# An antibody Fv against a phage protein

The target was a protein, or possibly one domain of a protein, from an unclassified phage of the class Caudoviricetes. Its site spanned several strands and neighbouring loops and helices, mixing aromatic side chains with many acidic ones.

Target sequence: MSIKSELREYAQEQYDPVKEKIIDSIRDSIRGGESNTKVYWASWGYDEVVPSFSLIDKVMNEIDLPYEHDFGNESIGVSIDISELYERGE

Starting Fv: VH: QVQLQESGPGLVKPSETLSLTCTVSGGSMSSQTKSWVRQPPGKGLEWIGYIGNPRSPYYNPSLKSRLTISVDMSKSQFSLTLSSATAADTAVYYCARSDYERGIPDFAYWGQGTLVTVSS VL: DIVMTQSPLSLPVTPGEPASISCRSSQSLLDEFGDSKLAWYLQKPGQSPQLLIYLVSNRFSGVPDRFSGSGSGTDFTLKISRVEAEDVGVYYCMQKEFGSATFGQGTRLEIK

Folding the sequences together gives this model.
């Protein structure tokens, strides 16, 4: 395996868990009939790896929904407007 | 040293479009909130809108029908247009940016402001 | 729409004395983690606004420790422990929620 291939694989290992958590949260919101999804990663000494804002941007660009970065003193996350997912195409 | 600079015409005729550009230097706009705020002479601050990414502009409801905010990442610029200008749009216009890397969601860096007068 | 209400609107202060400015929101600003996106800005005469406090109580870089912020829910306070002449200007609170931001009306601090 080339060094480039190893680094590409490492990048995917960082990307996939973030995408999975966001998509699972969106699915939960759809099941609940919600129009907004909020996803958080805690930054305190918990066993959760906190993604960078730029990694969240890459995932959200793929999902292609309106969003805003969210955070407080000890949390980082994203708020996602999922209302267009309920719209009937015309 | 993140620096912001507003540019655009200082005089706009009624019914025409008010247009401003903010140029950001000394730091990236990536993942940051890019904001416009105005202040009519002698009055307080009024939030106009902000944008994080092209799909996510957010506008003050009182201005929303006339307002567009856009980003040009290649030029490190973001812009404001406000159509159908009236005298009530006369104000000093500020651009501002967050600092997410330092955990600041609010308007950490401000431009110097530019006065726009809407007058015949 | 969230309304931010400041009091007092005019605050004359003797140099060296403390000052306190109140900001009340029409709705709770508390999020799921117990944080609020409530900030304070100072606009000195002839200048752009500058950030003082973010997330209720964090001082922005270079802000003297005589400035402190507190509060939760709907009631927030900015305190200056000893007012100096350079503190003159208009103080604004601001809330920032998902897709929205609102300033208070401003409090003009002056030296008596």
């Amino acid at each position: 395996m080339s060094i480039k291939s190893e680094l590409r694989e490492y990048a995917q290992e960082q990307y996939d868990p973030v995408k999975e958590k966001i998509i699972d949260s969106i699915r939960d919101s759809i099941r609940g009939g919600e129009s907004n999804t909020k996803v958080y990663w805690a930054s305190w000494g918990y066993d959760e790896v906190v993604p960078s804002f730029s990694l969240i941007d890459k995932v959200m660009n793929e999902i292609d929904l309106p969003y805003e970065h969210d955070f407080g003193n000890e949390s980082i996350g994203v708020s996602i407007d999922i209302s267009e997912l309920y719209e009937r195409g015309e | 040293q993140v620096q912001l600079q507003e540019s655009g015409p200082g005089l706009v005729k009624p019914s025409e479009t008010l247009s401003l550009t903010c140029t950001v230097s000394g730091g990236s706009m990536s993942s940051q909130t890019k904001s416009w705020v105005r202040q009519p002479p002698g009055k307080g601050l009024e939030w106009i809108g902000y944008i994080g990414n092209p799909r996510s502009p957010y506008y003050n409801p009182s201005l929303k029908s006339r307002l567009t905010i856009s980003v040009d990442m290649s030029k490190s610029q973001f812009s404001l247009t406000l159509s159908s200008a009236t005298a009530a749009d006369t104000a000093v216009y500020y651009c501002a940016r967050s600092d997410y890397e330092r955990g600041i969601p609010d308007f950490a860096y401000w431009g110097q402001g530019t006065l726009v007068t809407v007058s015949s | 729409d969230i309304v931010m209400t400041q009091s007092p609107l005019s605050l004359p202060v003797t140099p060296g004395e403390p000052a306190s400015i109140s900001c009340r929101s029409s709705q709770s600003l508390l999020d799921e983690f117990g944080d609020s996106k409530l900030a304070w800005y100072l606009q000195k005469p002839g200048q752009s606004p500058q950030l003082l406090i973010y997330l209720v109580s964090n001082r922005f870089s270079g802000v003297p420790d005589r400035f402190s912020g507190s509060g939760s829910g709907t009631d927030f306070t900015l305190k200056i422990s000893r007012v100096e002449a350079e503190d003159v200007g208009v103080y604004y609170c601001m809330q920032k929620e998902f897709g929205s931001a609102t300033f208070g009306q401003g409090t003009r601090l002056e030296i008596k």

All structures and binding effects described here came from computer prediction, with no laboratory measurement. Each step altered the reference, meaning the best design so far, and was compared with it. Binder residues are marked VH or VL, unmarked residues belong to the target, and numbering is sequential along each chain.

## The rim of the site, from Tyr40 to Asn73

Step 1 combined VH p.Arg55Tyr, VL p.Phe33Tyr and VL p.Lys96Ala. VH Arg55 had formed salt bridges with Asp64 and Glu84, VL Phe33 had packed against Tyr40, Trp44 and Ser75, and VL Lys96 had paired with Glu68. Predicted affinity fell sharply, and no reliable binding arrangement emerged. Removing two positive charges from an acidic interface plausibly hurt, though the effects could not be separated.

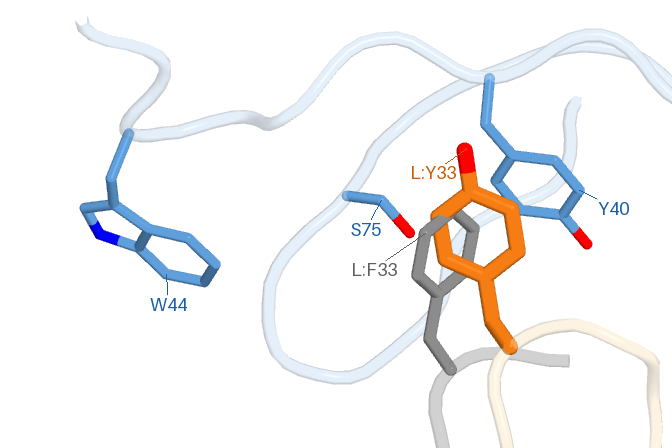
VL p.Phe33Tyr near Tyr40, Trp44 and Ser75, with the old side chain gray, the new one orange and target residues blue. Each close-up shows one of several predicted models, with close polar atoms joined by dashes; only those that persist from model to model count as bonds in the text.

In step 2, VL p.Leu55Asp replaced a leucine resting on Gly72. Predicted affinity fell. The aspartate found no lasting partner, and VL Asp35 lost contacts with Gly72 and Asn73. A compact nonpolar group probably suited this loop better.

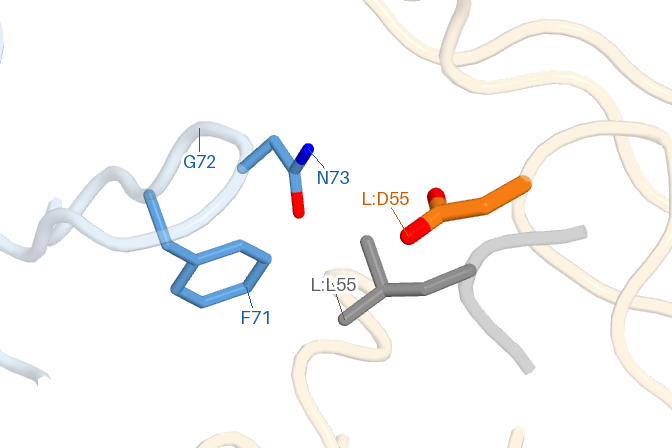
VL p.Leu55Asp beside Phe71, Gly72 and Asn73.

Step 3 brought together VH p.Ser31Gly, VH p.Pro105Ile and VL p.Phe33Tyr. The serine had hydrogen-bonded to Asp57, the proline had touched Phe71, and the phenylalanine had lain against Tyr40, Trp44 and Ser75. Predicted affinity held about level, leaving the reference unchanged. VH Gly31 only grazed His69, VH Ile105 kept the Phe71 contact, and VL Tyr33 packed on Tyr40. Gains and losses may have cancelled.

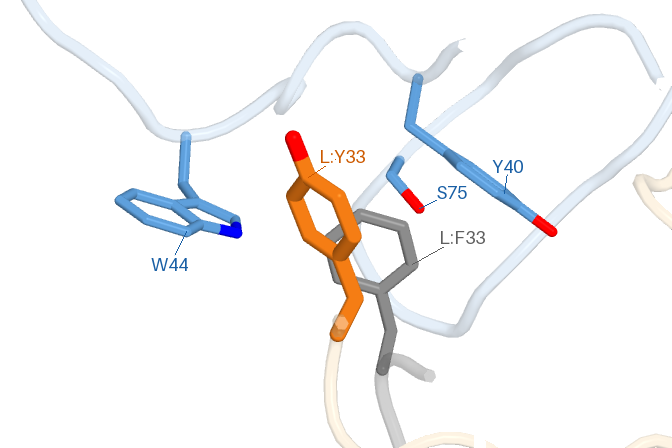
VL p.Phe33Tyr with Tyr40, Trp44 and Ser75.

Step 4 made VL p.Phe33Tyr alone, adding a hydroxyl to the ring that met Tyr40, Trp44 and Ser75. Predicted affinity rose, and this design became the reference. The tyrosine packed only against Tyr40, while VL Phe98 gained Asn36 and Ile80. A subtle reseating of VL may have helped, as the tyrosine's own contacts did not explain the gain.

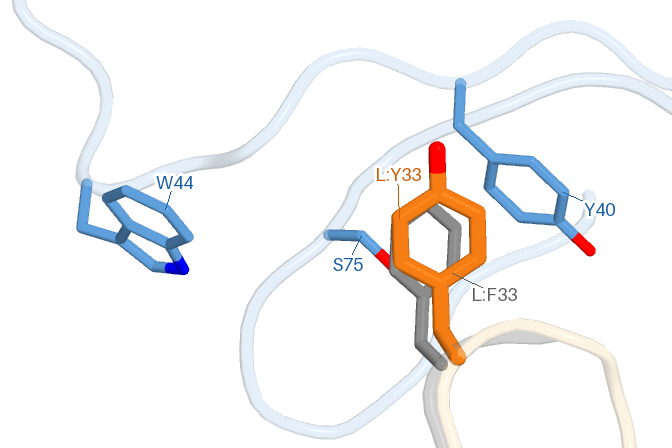
VL p.Phe33Tyr facing Tyr40, Trp44 and Ser75.

## Asp57 and the central strand

Step 5, VH p.Ser31Glu, changed the serine that touched Phe53 and hydrogen-bonded to Asp57. A steep fall in predicted affinity followed. The glutamate reached His69 but sat close to Asp57, and VH Asn53 and VH Ser56 lost their hydrogen bonds to Tyr67. Repulsion between the carboxylates probably disturbed this region.

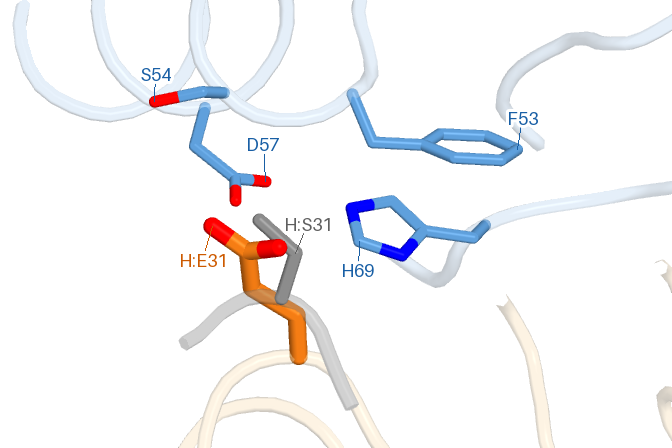
VH p.Ser31Glu near Phe53, Asp57 and His69.

The backbone of VL Gly99 hydrogen-bonded to Glu68, and step 6 introduced VL p.Gly99Val. Predicted affinity fell. The valine made no persistent contact, suggesting that the bond depended on glycine's small size or conformational freedom.

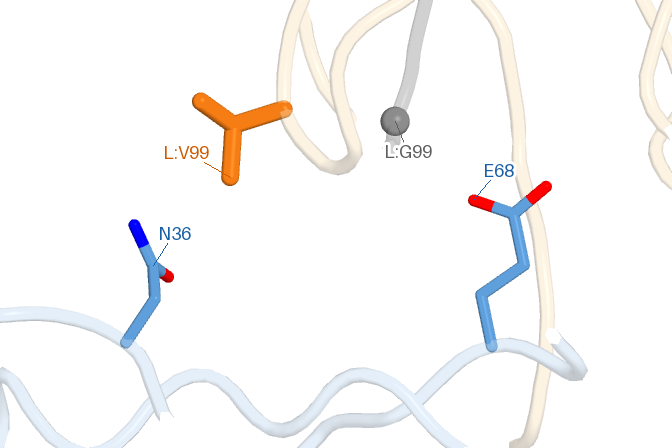
VL p.Gly99Val with Asn36 and Glu68.

In step 7, VH p.Tyr58Trp enlarged a ring that only brushed Pro66, Tyr67 and Glu68. This raised predicted affinity, and the tryptophan joined the reference. It packed against Pro66 and Tyr67, its broader indole apparently covering surface that tyrosine had scarcely reached.

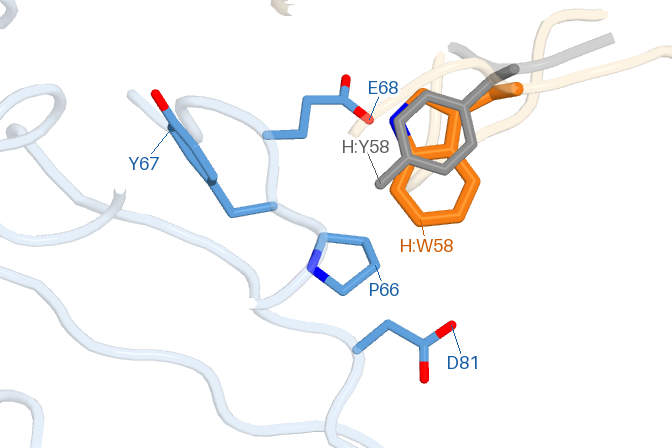
VH p.Tyr58Trp beside Pro66, Tyr67, Glu68 and Asp81.

Step 8 combined VH p.Trp58Tyr, VH p.Gly103Gln and VH p.Pro105Ile. The tryptophan had covered Pro66 and Tyr67, while the glycine had skimmed Phe71 and the proline had packed against it. Predicted affinity barely moved, so the reference stayed. VH Tyr58 made only glancing contacts, but VH Gln103 and VH Ile105 both packed on Phe71, and the glutamine also reached Ile76. That pair may have offset the smaller ring.

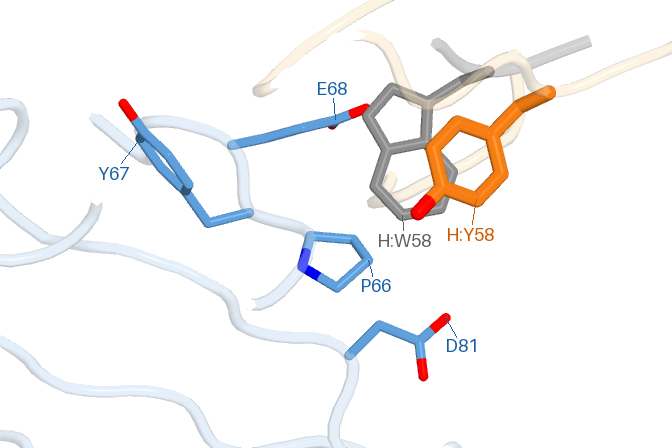
VH p.Trp58Tyr near Pro66, Tyr67, Glu68 and Asp81.

Step 9, VL p.Lys37Arg, exchanged a lysine that formed a salt bridge with Asp70 and a hydrogen bond to the Phe71 backbone. Predicted affinity went down. Arginine kept both interactions and added packing on Asp70, so the contacts left the fall unexplained.

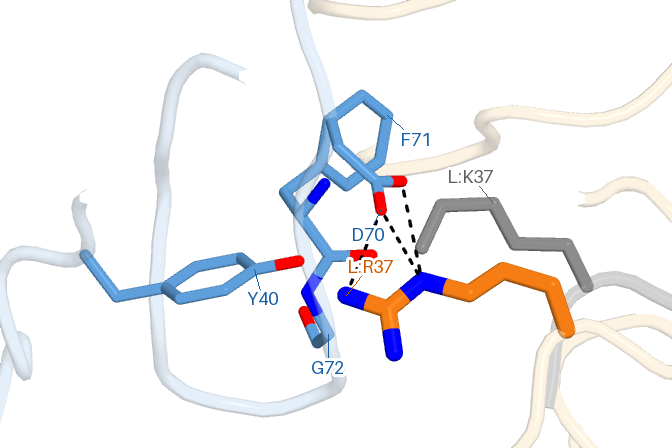
VL p.Lys37Arg with Asp70, Phe71 and Gly72.

VH Asn53 both packed against Tyr67 and hydrogen-bonded to it before VH p.Asn53Val in step 10. Predicted affinity fell markedly. Valine kept only the packing, while VH Ser31 lost its bond to Asp57 and VH Arg55 lost some contacts with Asp64. The branched side chain may have displaced its neighbours.

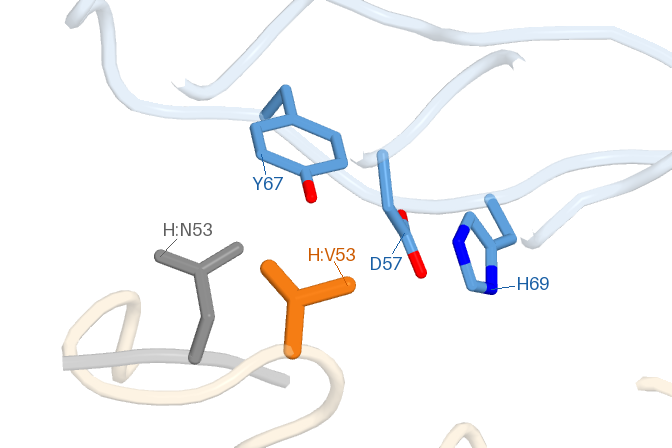
VH p.Asn53Val among Asp57, Tyr67 and His69.

## Contacts flanking the strand

Step 11 made VH p.Ser31Asn, VL p.Tyr33Asn and VL p.Gly99Arg. The serine had bonded to Asp57, the tyrosine by then lay against Tyr40, Asp70 and Ser75, and the glycine backbone had bonded to Glu68. The fall in predicted affinity was large. VH Asn31 touched His69, VL Asn33 kept Tyr40 and bonded to Ser75, and VL Arg99 paired with Asp81. These contacts apparently could not replace those lost, including the salt bridge from VL Lys96 to Glu68, but no single cause was isolated.

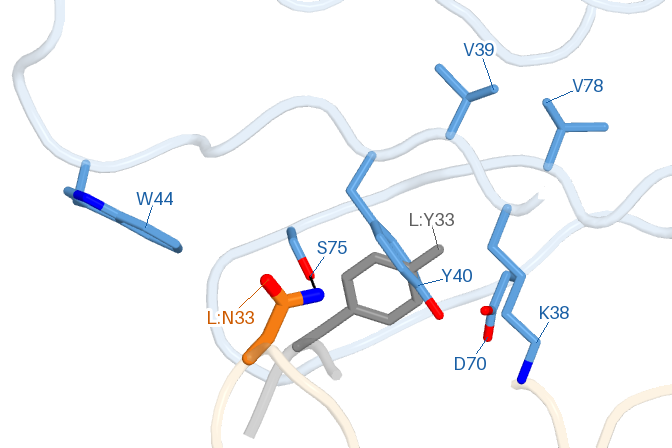
VL p.Tyr33Asn near Tyr40, Asp70 and Ser75.

Step 12 grouped VH p.Ser31Arg, VH p.Asn53Val and VH p.Ser56Ile, replacing residues that hydrogen-bonded to Asp57, Tyr67 and the Tyr67 backbone, respectively. Predicted affinity fell heavily. VH Arg31 paired with Asp57 and VH Val53 touched His69, but VH Ile56 had no stable partner and VH Arg55 let go of Asp64. The valine, already costly alone, probably contributed.

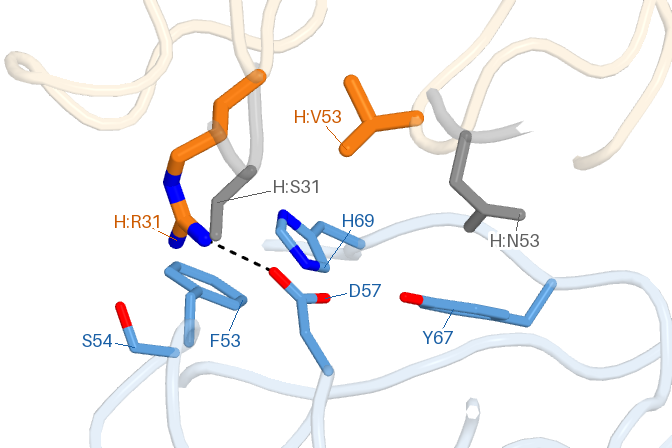
VH p.Ser31Arg and VH p.Asn53Val with Asp57, Tyr67 and His69.

In step 13, VL p.Tyr33Arg replaced the ring lying against Tyr40, Asp70 and Ser75. Predicted affinity was essentially unchanged, and the reference was kept. Arginine still packed on Tyr40, although VL Lys37 lost its bond to the Phe71 backbone. A long side chain with a flat end could apparently stand in for the ring.

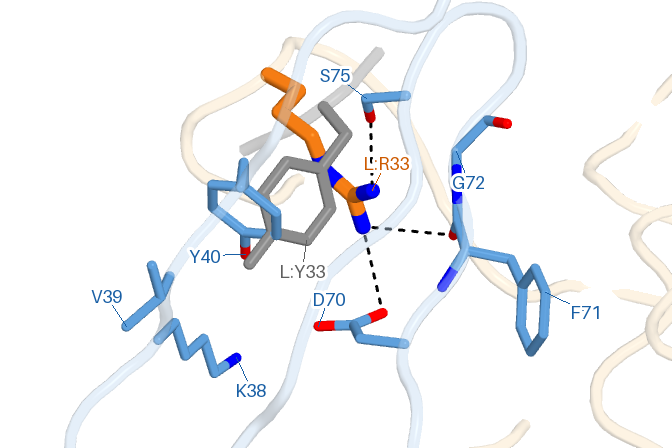
VL p.Tyr33Arg beside Tyr40, Asp70 and Ser75.

Step 14 returned to the leucine on Gly72 with VL p.Leu55Tyr. Predicted affinity fell a long way. The tyrosine packed on Phe71 and bonded to its backbone, but VL Asp35 and VL Asn58 each lost a hydrogen bond to Asn73. The ring was probably too bulky to leave those partners in place.

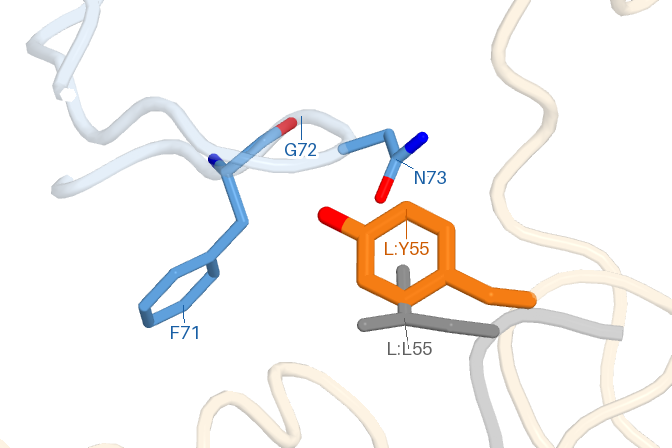
VL p.Leu55Tyr near Phe71, Gly72 and Asn73.

## The VH loops, from Asp64 to Phe71

Step 15, VH p.Tyr50Gly, removed a side chain that packed on Glu68 and hydrogen-bonded to it. Predicted affinity fell drastically, and the complex could not be modelled with confidence. The tyrosine likely anchored Glu68 and may also have supported its own loop.

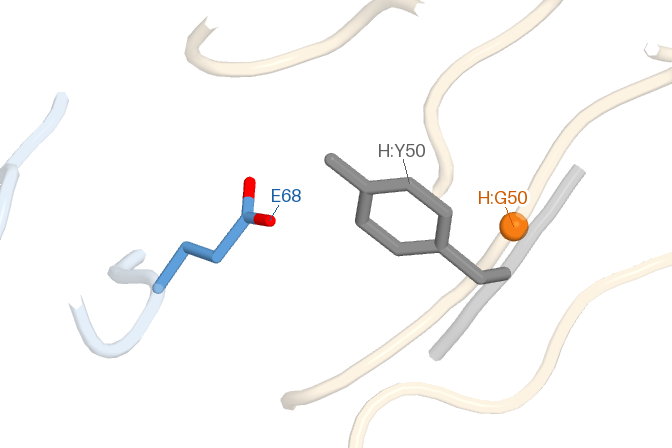
VH p.Tyr50Gly opposite Glu68.

In step 16, VH p.Arg55Asp reversed the charge of the residue that bridged Asp64 and Glu84 and touched Pro66. This lowered predicted affinity. The aspartate made no consistent contact, and VH Ser56 lost its bond to the Tyr67 backbone. The two target carboxylates presumably favoured a long, positive partner.

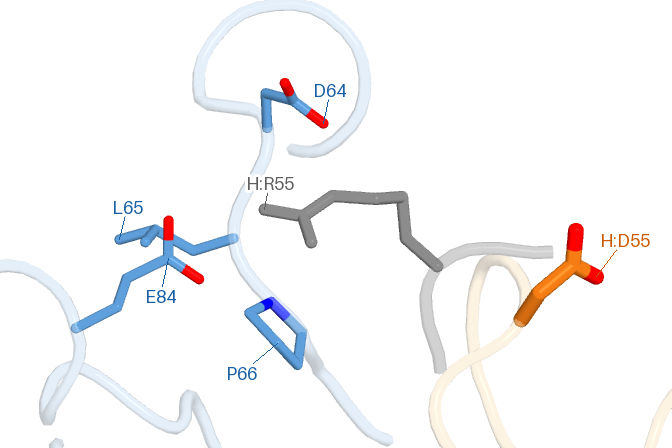
VH p.Arg55Asp near Asp64, Pro66 and Glu84.

Step 17 combined VH p.Gly52Leu, VH p.Gly103Gln and VH p.Pro105Ile. VH Gly52 had lacked a regular partner, VH Gly103 had grazed Phe71, and VH Pro105 had packed on it. Predicted affinity rose, and all three entered the reference. VH Leu52 packed against Tyr67 and His69 as VH Asn53 withdrew from Tyr67, while VH Gln103 and VH Ile105 both met Phe71. Fuller coverage of these rings probably helped, though none of the three was tested alone.

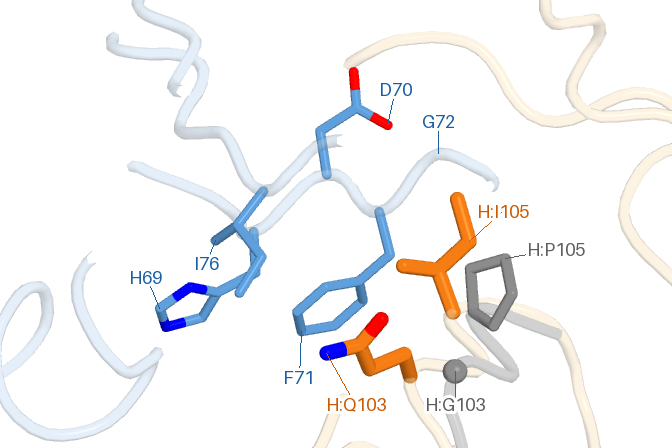
VH p.Gly103Gln and VH p.Pro105Ile around His69, Phe71 and Ile76.

## What the target asked of a binder

The design from step 17 was the best overall, with a confidently modelled interface and predicted affinity far above the start. It carried VL p.Phe33Tyr together with VH p.Gly52Leu, p.Tyr58Trp, p.Gly103Gln and p.Pro105Ile.

Final Fv: VH: QVQLQESGPGLVKPSETLSLTCTVSGGSMSSQTKSWVRQPPGKGLEWIGYILNPRSPWYNPSLKSRLTISVDMSKSQFSLTLSSATAADTAVYYCARSDYERQIIDFAYWGQGTLVTVSS VL: DIVMTQSPLSLPVTPGEPASISCRSSQSLLDEYGDSKLAWYLQKPGQSPQLLIYLVSNRFSGVPDRFSGSGSGTDFTLKISRVEAEDVGVYYCMQKEFGSATFGQGTRLEIK

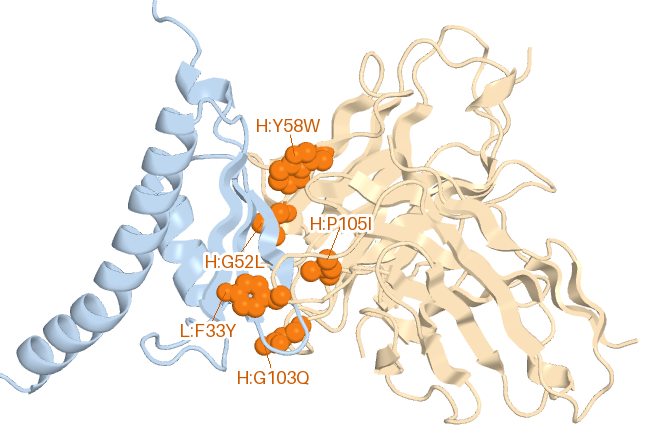
The whole final complex, with the target pale blue, the binder pale orange and side chains that differ from the start as orange spheres.

The predictions favoured broad packing along Pro66 to Phe71: tryptophan at VH 58 and, as a group, leucine at VH 52, glutamine at VH 103 and isoleucine at VH 105. VH Tyr100 and VL Phe98 also packed widely but were never varied. Against Tyr40, VL 33 did better as tyrosine than phenylalanine and tolerated arginine.

The acidic residues were best served by specific partners: VH Ser31 for Asp57, VH Arg55 for Asp64 and Glu84, VL Lys37 for Asp70, and VH Tyr50 with the VL Gly99 backbone for Glu68, which also paired with VL Lys96. The Gly72 loop preferred a compact leucine at VL 55.

The predictions argued against acidic side chains at VH 31, VH 55 or VL 55, valine at VH 53 or VL 99, arginine at VL 37, tyrosine at VL 55 and removal of the VH Tyr50 ring. New contacts often failed to raise predicted affinity when established hydrogen bonds and salt bridges were lost with them.